# Changes to a Nanobody Against a Viral HicA Family Toxin

The target is a type II toxin-antitoxin system HicA family toxin from a virus.

Target sequence: MKTDKAIEKMRRNKRNWTIPKLKVIAARCGISCVSNGSTHHVFRLEGVVEHLSIPFNGKDIHPDYITKFLRLIDKATGEK

Starting nanobody, numbered sequentially from its first residue: EVQLVESGGGLVQPGGSLRLSCAASGVTGDIVKMGWFRQAPGKGREFVATHVNSSIIRRTNYADSVKGRFTISRDNAGNSVYLQMNSLRAEDTAVYYCLFTVVDDSGYETVYDYWGQGTQVTVSS

Predicted complex (target, then binder):
């Protein structure tokens, strides 16, 4: 499906991702996203203490956050 | 227009059971998550149970406080979600809200969370 291919593409290239794109991928992986007054976007998996807060910069997301986002996806999908 | 209709709340004695229902109408797009949250007086809204069913994963999660007592389920059409609540305790007293998370894939994909208006559950002698 479209989201499967998006995750695969993200693993290969961590540049040029946006918050709206992450929100869709997160939703299909069961990861919630709450925005703190548009300054930060908090991605959380219910029942898990760790969460990912990505600061809003109006543009692309730094690749380090994409690496962390992929780890959250792995946790959500039962990998490891 | 999306509408969520909750039902099944009420007053029960400790140890009793209730079954909550939440039916959605007007949904366009993929319903990827259904869930139940609750809010007791003077507290914030807390996670109770979620069921995720998407092209990526199928997973059910429960808050530790309700595991083994509550069961989330849905109908085959995917427009209704249920919460079977057994062995009810006074601390389960709260307003229960259903949640549907929908990915709308017309044009730009957008994520929407829809909340019900709540149904009261009271566990009291």
């Amino acid at each position: 499906m479209k989201t499967d291919k998006a995750i695969e593409k993200m693993r290969r290239n961590k540049r040029n991702w946006t918050i709206p794109k992450l929100k869709v991928i997160a939703a299909r992986c069961g990861i919630s996203c709450v925005s703190n007054g548009s300054t930060h976007h908090v991605f959380r998996l219910e029942g898990v203490v760790e969460h990912l807060s990505i600061p809003f910069n109006g543009k692309d997301i730094h690749p380090d956050y994409i690496t962390k986002f992929l780890r959250l996806i792995d946790k959500a999908t039962g990998e490891k | 227009e999306v509408q969520l209709v909750e039902s099944g709340g009420g007053l029960v004695q400790p140890g009793g059971s209730l079954r909550l229902s939440c039916a959605a109408s007007g949904v366009t797009g993929d319903i990827v998550k259904m869930g139940w949250f609750r809010q007791a007086p003077g507290k914030g809204r807390e996670f109770v149970a979620t069921h995720v069913n998407s092209s990526i994963i199928r997973r059910t999660n429960y808050a530790d406080s309700v595991k083994g007592r509550f069961t989330i389920s849905r109908d085959n059409a995917g427009n209704s979600v249920y919460l079977q609540m057994n062995s009810l305790r006074a601390e389960d007293t709260a307003v229960y809200y259903c949640l549907f998370t929908v990915v709308d894939d017309s044009g730009y994909e957008t994520v929407y969370d829809y909340w019900g208006q709540g149904t009261q559950v009271t566990v009291s002698s």

Structures and outcomes alike are computed, not measured: each change was judged from a predicted model of the complex and how convincing its interface looked.

1. The first design combined V32W, in the binder's CDR1, with I57Y, in its CDR2. V32 had packed against the target's A27, and I57 against C29 and T77. Together, V32W and I57Y seemed to diminish predicted affinity severely, and the parent sequence was kept. The model gave no trustworthy placement for either new side chain, so no new contacts could be read. Both replacements are bulky aromatics, and crowding is a plausible cause, though the pair cannot be separated.

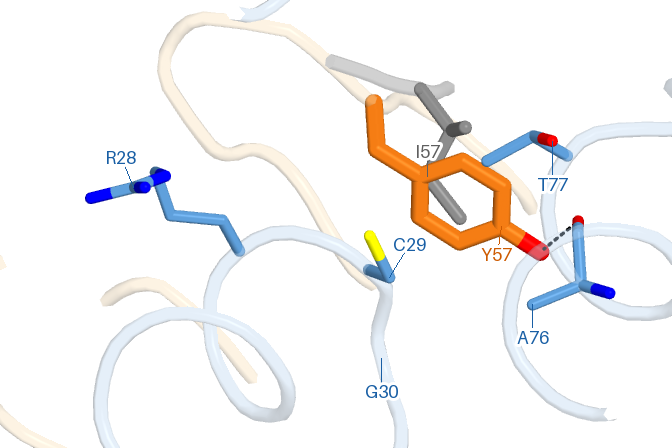
I57Y, with the old side chain in gray, the new one in orange and the target's R28, C29, G30, A76 and T77 in blue. These views use one predicted model apiece and draw its polar contacts as dashes; the discussion ignores those that don't recur across predictions.

2. The second design made a single change, S54Y, in CDR2. S54 had hydrogen-bonded to the backbone of the target's R28 and also packed against that residue. Were the binder to take on S54Y, the predicted result would be a large loss of binding, so the parent sequence stayed as it was. The tyrosine could not be placed with confidence. It is far larger than serine, and probably did not fit where the small side chain had been.

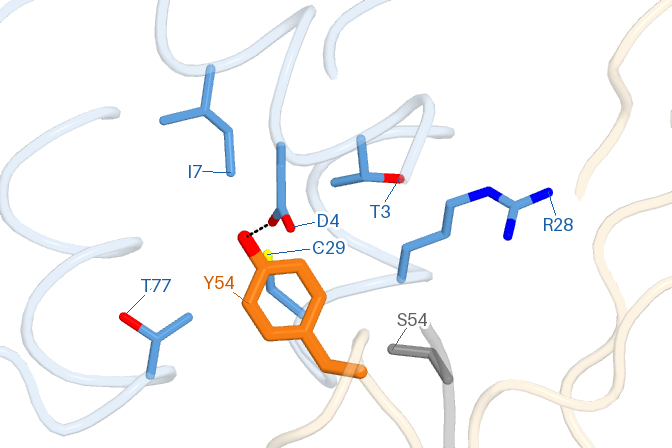
S54Y, shown with the target's T3, D4, I7, R28, C29 and T77.

3. The third design returned to CDR2 position 57 with I57L. The isoleucine had touched the target's C29 and T77. After I57L, the predicted affinity for the target was higher, and the leucine was carried into the parent sequence. L57 kept C29 but gave up T77. Around it, the binder's F47 gained contact with G47, I56 reached C29, and R59 added a hydrogen bond to the backbone of G78. Leucine and isoleucine match in size and polarity, so the gain may lie in these neighboring contacts.

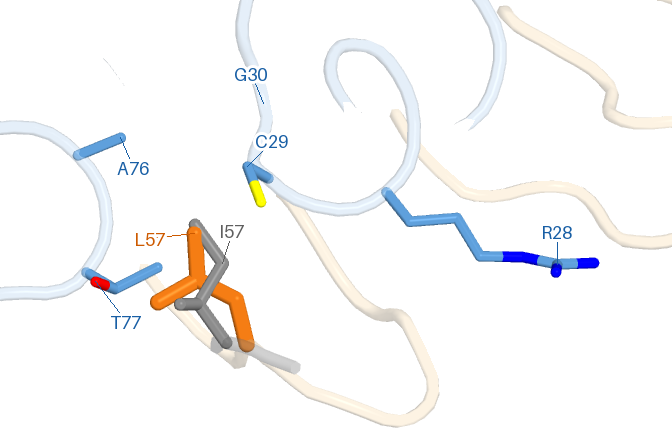
I57L, shown with the target's R28, C29, G30, A76 and T77.

4. The fourth design paired D30N in CDR1 with R59Y in CDR2. D30 had formed a salt bridge with the target's R28, while R59 had hydrogen-bonded to the backbone of A76 and G78. The two changes together seemed to diminish predicted affinity, and neither was kept. N30 held no steady contact. Y59 packed against A76 and hydrogen-bonded to the backbone of C29 instead. Both replacements removed a charge, and the lost salt bridge may have mattered, but the design does not show which change did the harm.

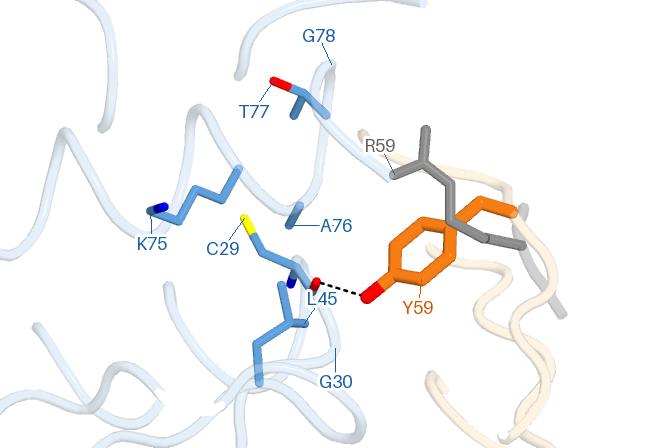
R59Y, shown with the target's C29, G30, L45, K75, A76, T77 and G78.

5. The fifth design tested K33N in CDR1, where the lysine had formed a salt bridge with the target's E46. Were the binder to take on K33N, the predicted result would be a large loss of binding; the parent sequence was retained. N33 made no steady contact, and two CDR2 contacts also went: I56 with T3, and R59 with the backbone of G78. Asparagine is polar but uncharged, so it could not replace the lysine's attraction to an acidic residue.

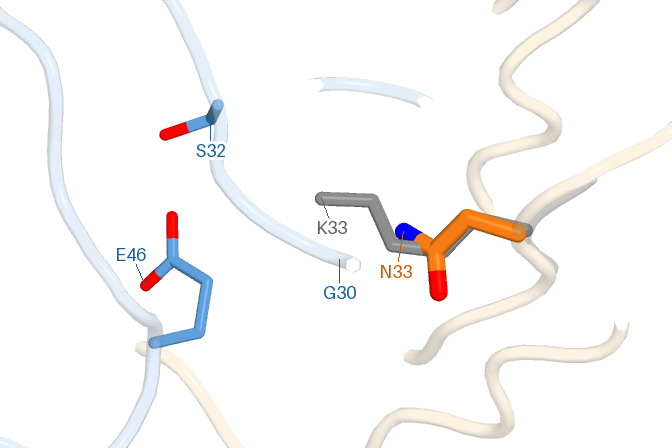
K33N, shown with the target's G30, S32 and E46.

6. The sixth design changed CDR2 position 54 again, this time with S54G. In the parent sequence, S54 still bonded to the backbone of R28 and packed against it. After S54G, the predicted affinity for the target was much lower, and the serine remained. G54 made no steady contact, I56 lost R28 and C29, and R59 lost its bond to G78. Glycine has no side chain with which to hydrogen-bond, which probably explains at least the local loss.

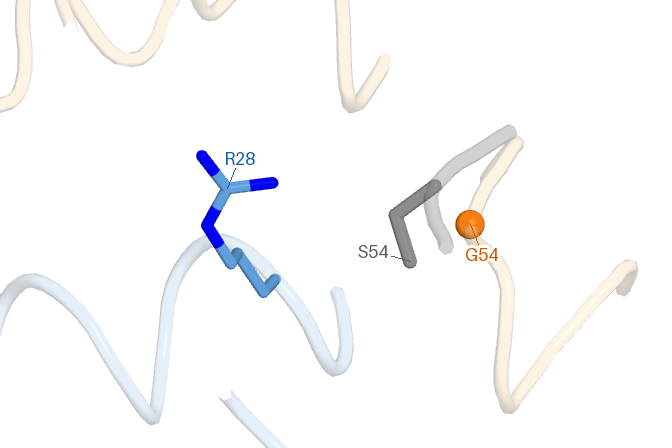
S54G, shown with the target's R28.

7. The seventh design carried V32F alone. This CDR1 valine packed against the target's A27, a small side chain on a helix. V32F seemed to diminish predicted affinity strongly, and it was not carried forward. The model offered no reliable position for the phenylalanine, so its contacts cannot be described. As with the tryptophan tried here earlier, the likely difficulty is a bulky ring in a place that suited a compact aliphatic side chain.

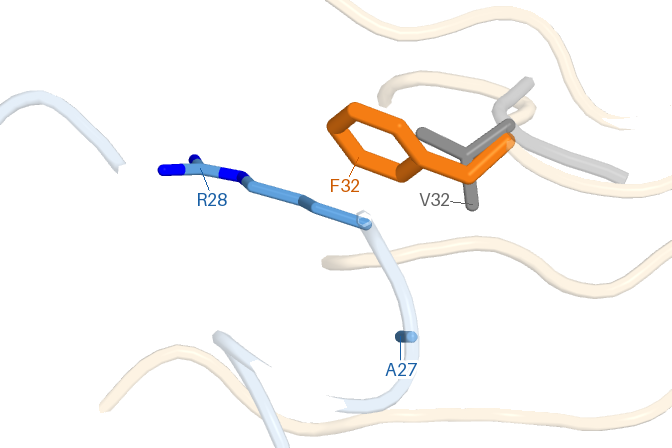
V32F, shown with the target's A27 and R28.

8. The eighth design joined K33R in CDR1 to D105N in CDR3. K33 had its salt bridge with the target's E46; D105 had no steady contact. Were the binder to take on both changes, the predicted result would be a loss of binding, and the parent sequence was left alone. R33 only grazed S32 and E46, and N105 only grazed R28. R59 gained T77 but lost G78. Arginine keeps the positive charge, so charge alone was apparently not enough at position 33, although D105N may have contributed.

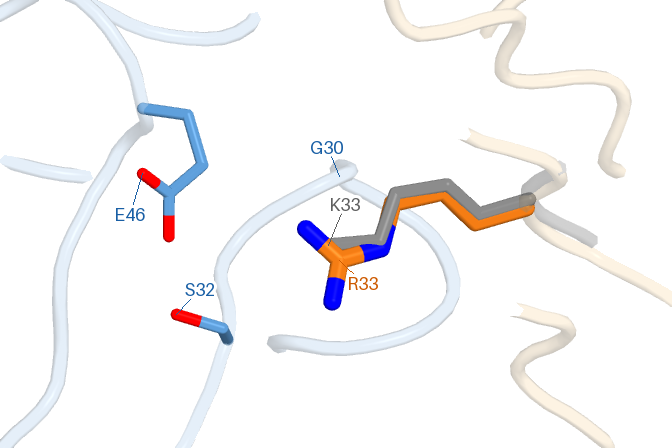
K33R, shown with the target's G30, S32 and E46.

9. The ninth design altered two CDR2 residues, L57M and R59W. L57 had packed against the target's C29, and R59 had bonded to the backbone of A76 and G78. After L57M and R59W, the predicted affinity for the target was lower, and both were dropped. M57 touched C29 and T77; W59 packed against L45 and A76 and bonded to the backbone of C29. These additions did not compensate. Losing arginine's charge and its two bonds may have weighed more, but the changes were not tested apart.

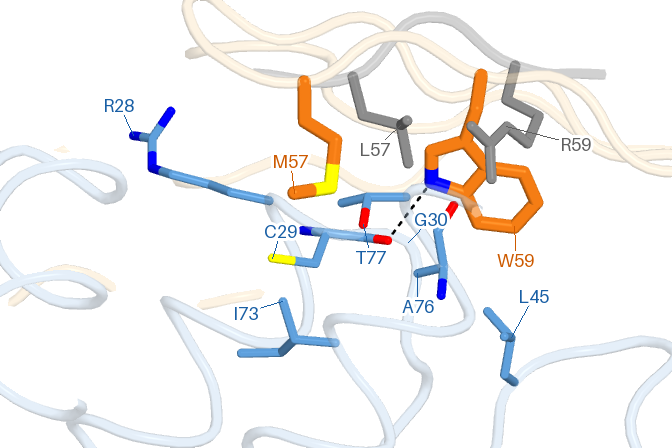
L57M and R59W, shown with the target's R28, C29, G30, L45, I73, A76 and T77.

10. The tenth design made two small trims, T50S in CDR2 and T101S in CDR3. T50 had lightly touched the target's E46, and T101 had lightly touched A27. Together, T50S and T101S seemed to diminish predicted affinity severely, so both threonines stayed. S50 gained a hydrogen bond to E46, yet S101 lost its contact, the binder's F37 came away from E46, and R59 lost G78. The contacts do not fully explain so large a drop from such modest changes.

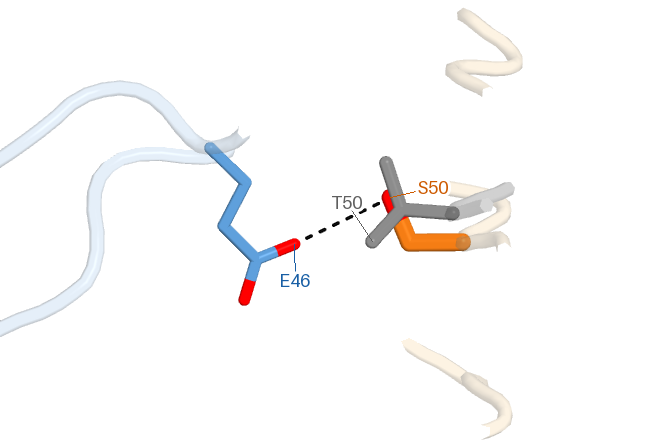
T50S, shown with the target's E46.

11. The eleventh design placed an aromatic ring at CDR2 position 57 through L57F. The leucine had packed against the target's C29. Were the binder to take on L57F, the predicted result would be a loss of binding, and leucine was retained. F57 touched both C29 and T77, but I56 lost R28 and C29, and R59 lost its bond to G78. The larger ring may have gained its own contact at the expense of its neighbors.

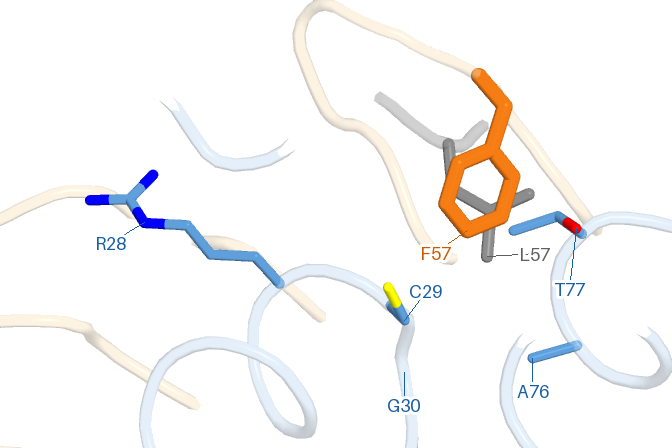
L57F, shown with the target's R28, C29, G30, A76 and T77.

12. The twelfth design reversed a charge in CDR1 with K33E, replacing the lysine that had paired with the target's E46. After K33E, the predicted affinity for the target was much lower, and the parent sequence kept its lysine. No dependable placement emerged for the glutamate. Two acidic side chains repel each other, so an attraction had probably become a repulsion.

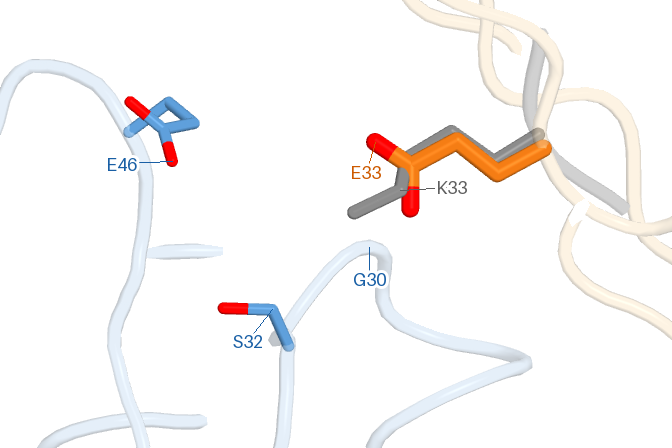
K33E, shown with the target's G30, S32 and E46.

13. The thirteenth design tried L57P, again at the CDR2 position that had packed against the target's C29. L57P seemed to diminish predicted affinity greatly, and it was not kept. The whole binding pose shifted. P57 touched T77 instead of C29, K33 lost its salt bridge with E46, and S54 lost both its contacts with R28. Proline is rigid and may have disturbed the loop, though the shift makes a purely local explanation unsafe.

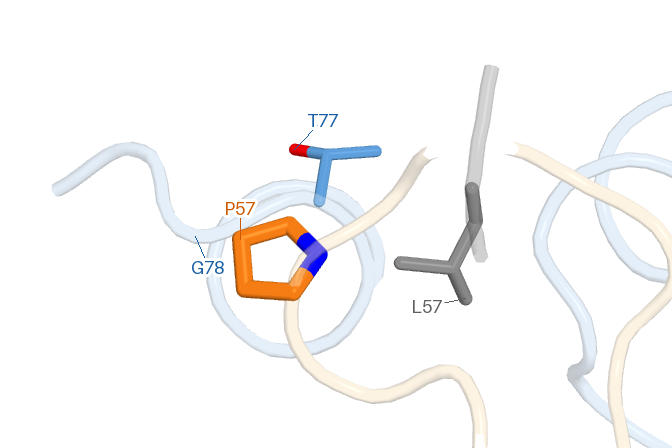
L57P, with the old binder laid onto the new pose, shown with the target's T77 and G78.

14. The fourteenth design combined D30R in CDR1 with I56L in CDR2. D30 had formed a salt bridge with the target's R28, and I56 had packed against T3, R28 and C29. Were the binder to take on both changes, the predicted result would be a large loss of binding, and the parent sequence was unchanged. R30 lay close to R28, positive beside positive, while L56 touched only D4. Repulsion is a likely contributor, but the share due to I56L is unknown.

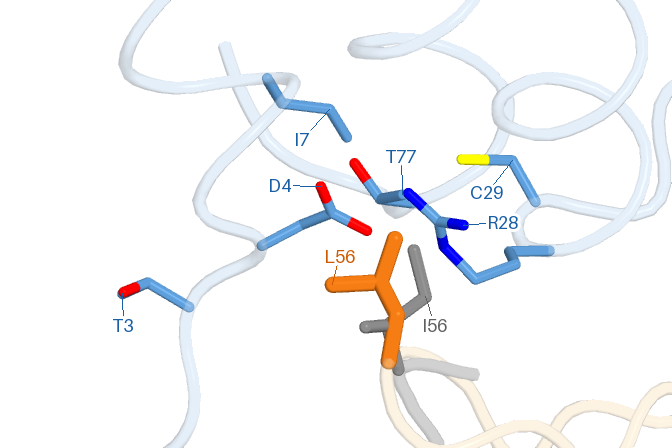
I56L, shown with the target's T3, D4, I7, R28, C29 and T77.

15. The fifteenth design introduced an acid at CDR2 position 54 with S54D. The serine had bonded to the backbone of R28 and packed against that residue. After S54D, the predicted affinity for the target was much lower, and serine stayed. D54 still packed against R28 and gained a hydrogen bond to T3, but the bond to R28's backbone was gone, as were I56's contacts with R28 and C29. A negative charge near an arginine evidently did not make up for these losses.

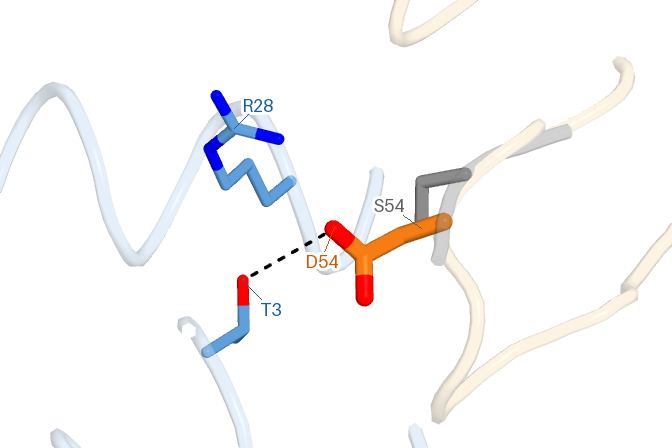
S54D, shown with the target's T3 and R28.

16. The sixteenth design changed CDR3 with V103I. The valine had packed against the target's R28. V103I seemed to enhance predicted affinity, and the isoleucine joined the parent sequence. I103 kept R28 and added A27. Isoleucine is slightly larger than valine and just as nonpolar, so the extra contact is a reasonable explanation.

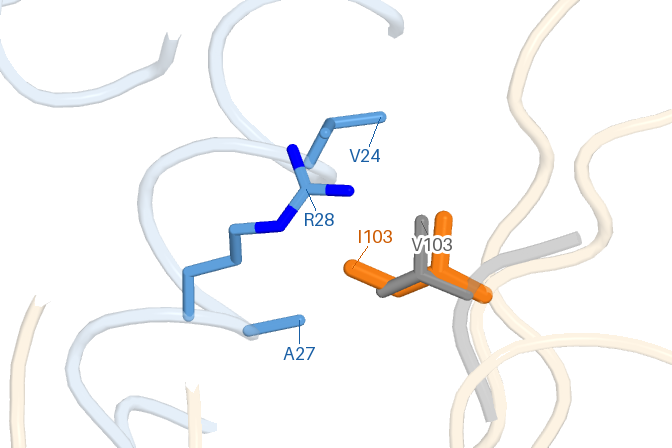
V103I, shown with the target's V24, A27 and R28.

17. The seventeenth design changed neighboring CDR2 residues, S54R and S55N. S54 had bonded to the backbone of R28 and packed against it; S55 had only brushed R28. Were the binder to take on both changes, the predicted result would be a large loss of binding, and both serines remained. R54 formed a salt bridge with D4, but N55 held no steady contact and I56 lost R28. The new ion pair apparently could not offset the loss of serine's contacts, though the two changes were not separated.

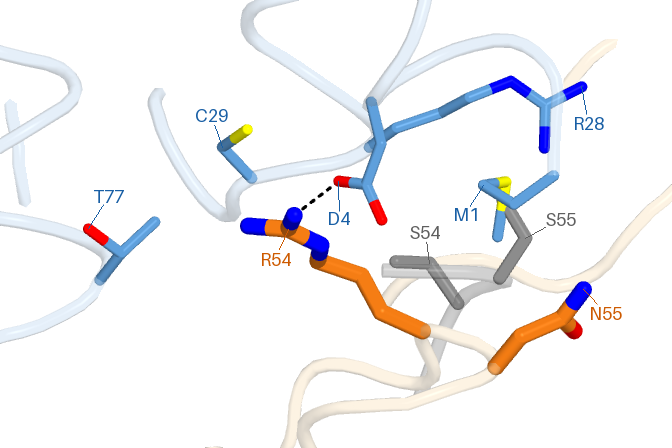
S54R and S55N, shown with the target's M1, D4, R28, C29 and T77.

18. The eighteenth design paired S55D in CDR2 with D104E in CDR3. S55 had only brushed the target's R28, and D104 had made no steady contact. After S55D and D104E, the predicted affinity for the target was higher, and both entered the parent sequence. D55 hydrogen-bonded to T3, to its backbone as well as its side chain. E104 still touched nothing steadily. The new polar contacts make S55D the likelier source of the gain, but neither change was tested alone.

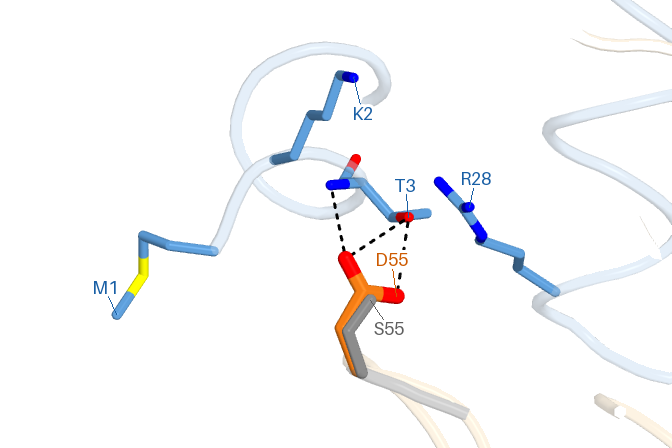
S55D, shown with the target's M1, K2, T3 and R28.

19. The nineteenth design put a charge into CDR3 with I103K. I103 had packed against the target's A27 and R28. I103K seemed to diminish predicted affinity strongly, and the isoleucine was kept. K103 still touched R28 but lost A27. D55 gave up its bonds to T3, pairing with R28 while lying close to the acidic D4. A positive side chain beside an arginine is a poor match, which probably contributed.

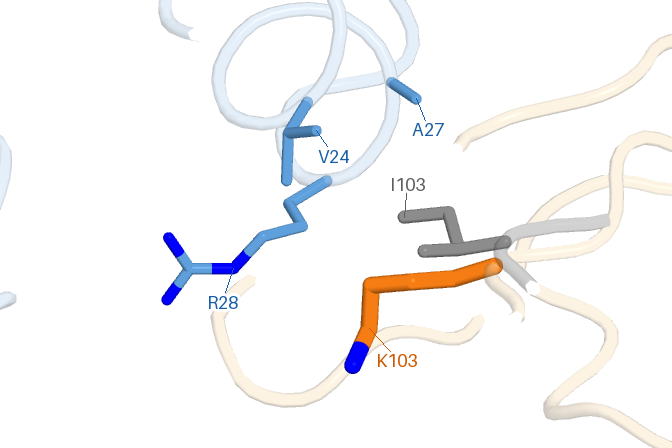
I103K, shown with the target's V24, A27 and R28.

The best design overall was the parent sequence left after these changes. It carries I57L, V103I, S55D and D104E, and its predicted binding was far better than the starting nanobody's.

Final sequence: EVQLVESGGGLVQPGGSLRLSCAASGVTGDIVKMGWFRQAPGKGREFVATHVNSDILRRTNYADSVKGRFTISRDNAGNSVYLQMNSLRAEDTAVYYCLFTVIEDSGYETVYDYWGQGTQVTVSS

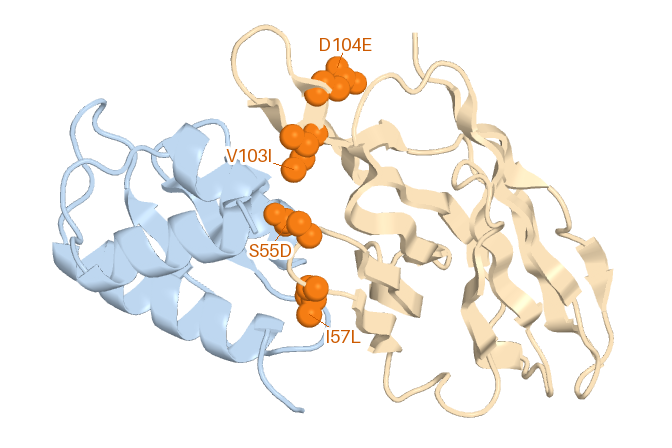
The whole final complex, with the target in pale blue, the binder in pale orange and the side chains that differ from the start as orange spheres.

The predictions favor a binder that meets this target with compact, well-matched side chains. Position 54 needs serine, small and able to bond to R28's backbone; tyrosine, glycine and aspartate each failed there alone. Position 32 favors valine against A27, and large aromatics are best avoided. Position 57 favors leucine against C29: phenylalanine and proline were worse alone, and extra contact with T77 was no guarantee of improvement. Position 103 favors isoleucine over valine, and lysine should be avoided.

At position 33, lysine outperformed asparagine and glutamate, while arginine did worse alongside another change. Its salt bridge with E46 was not among the final model's contacts, however, so that pairing may not be the whole reason. Aspartate at 55 looks useful for bonding to T3, though it arrived with D104E. Keeping D30, I56 and R59 is prudent, but each was changed only in combination. E109, paired with R28, and V111, packed against K23, V24 and A27, were never varied; their contacts suggest keeping them, without proving their worth.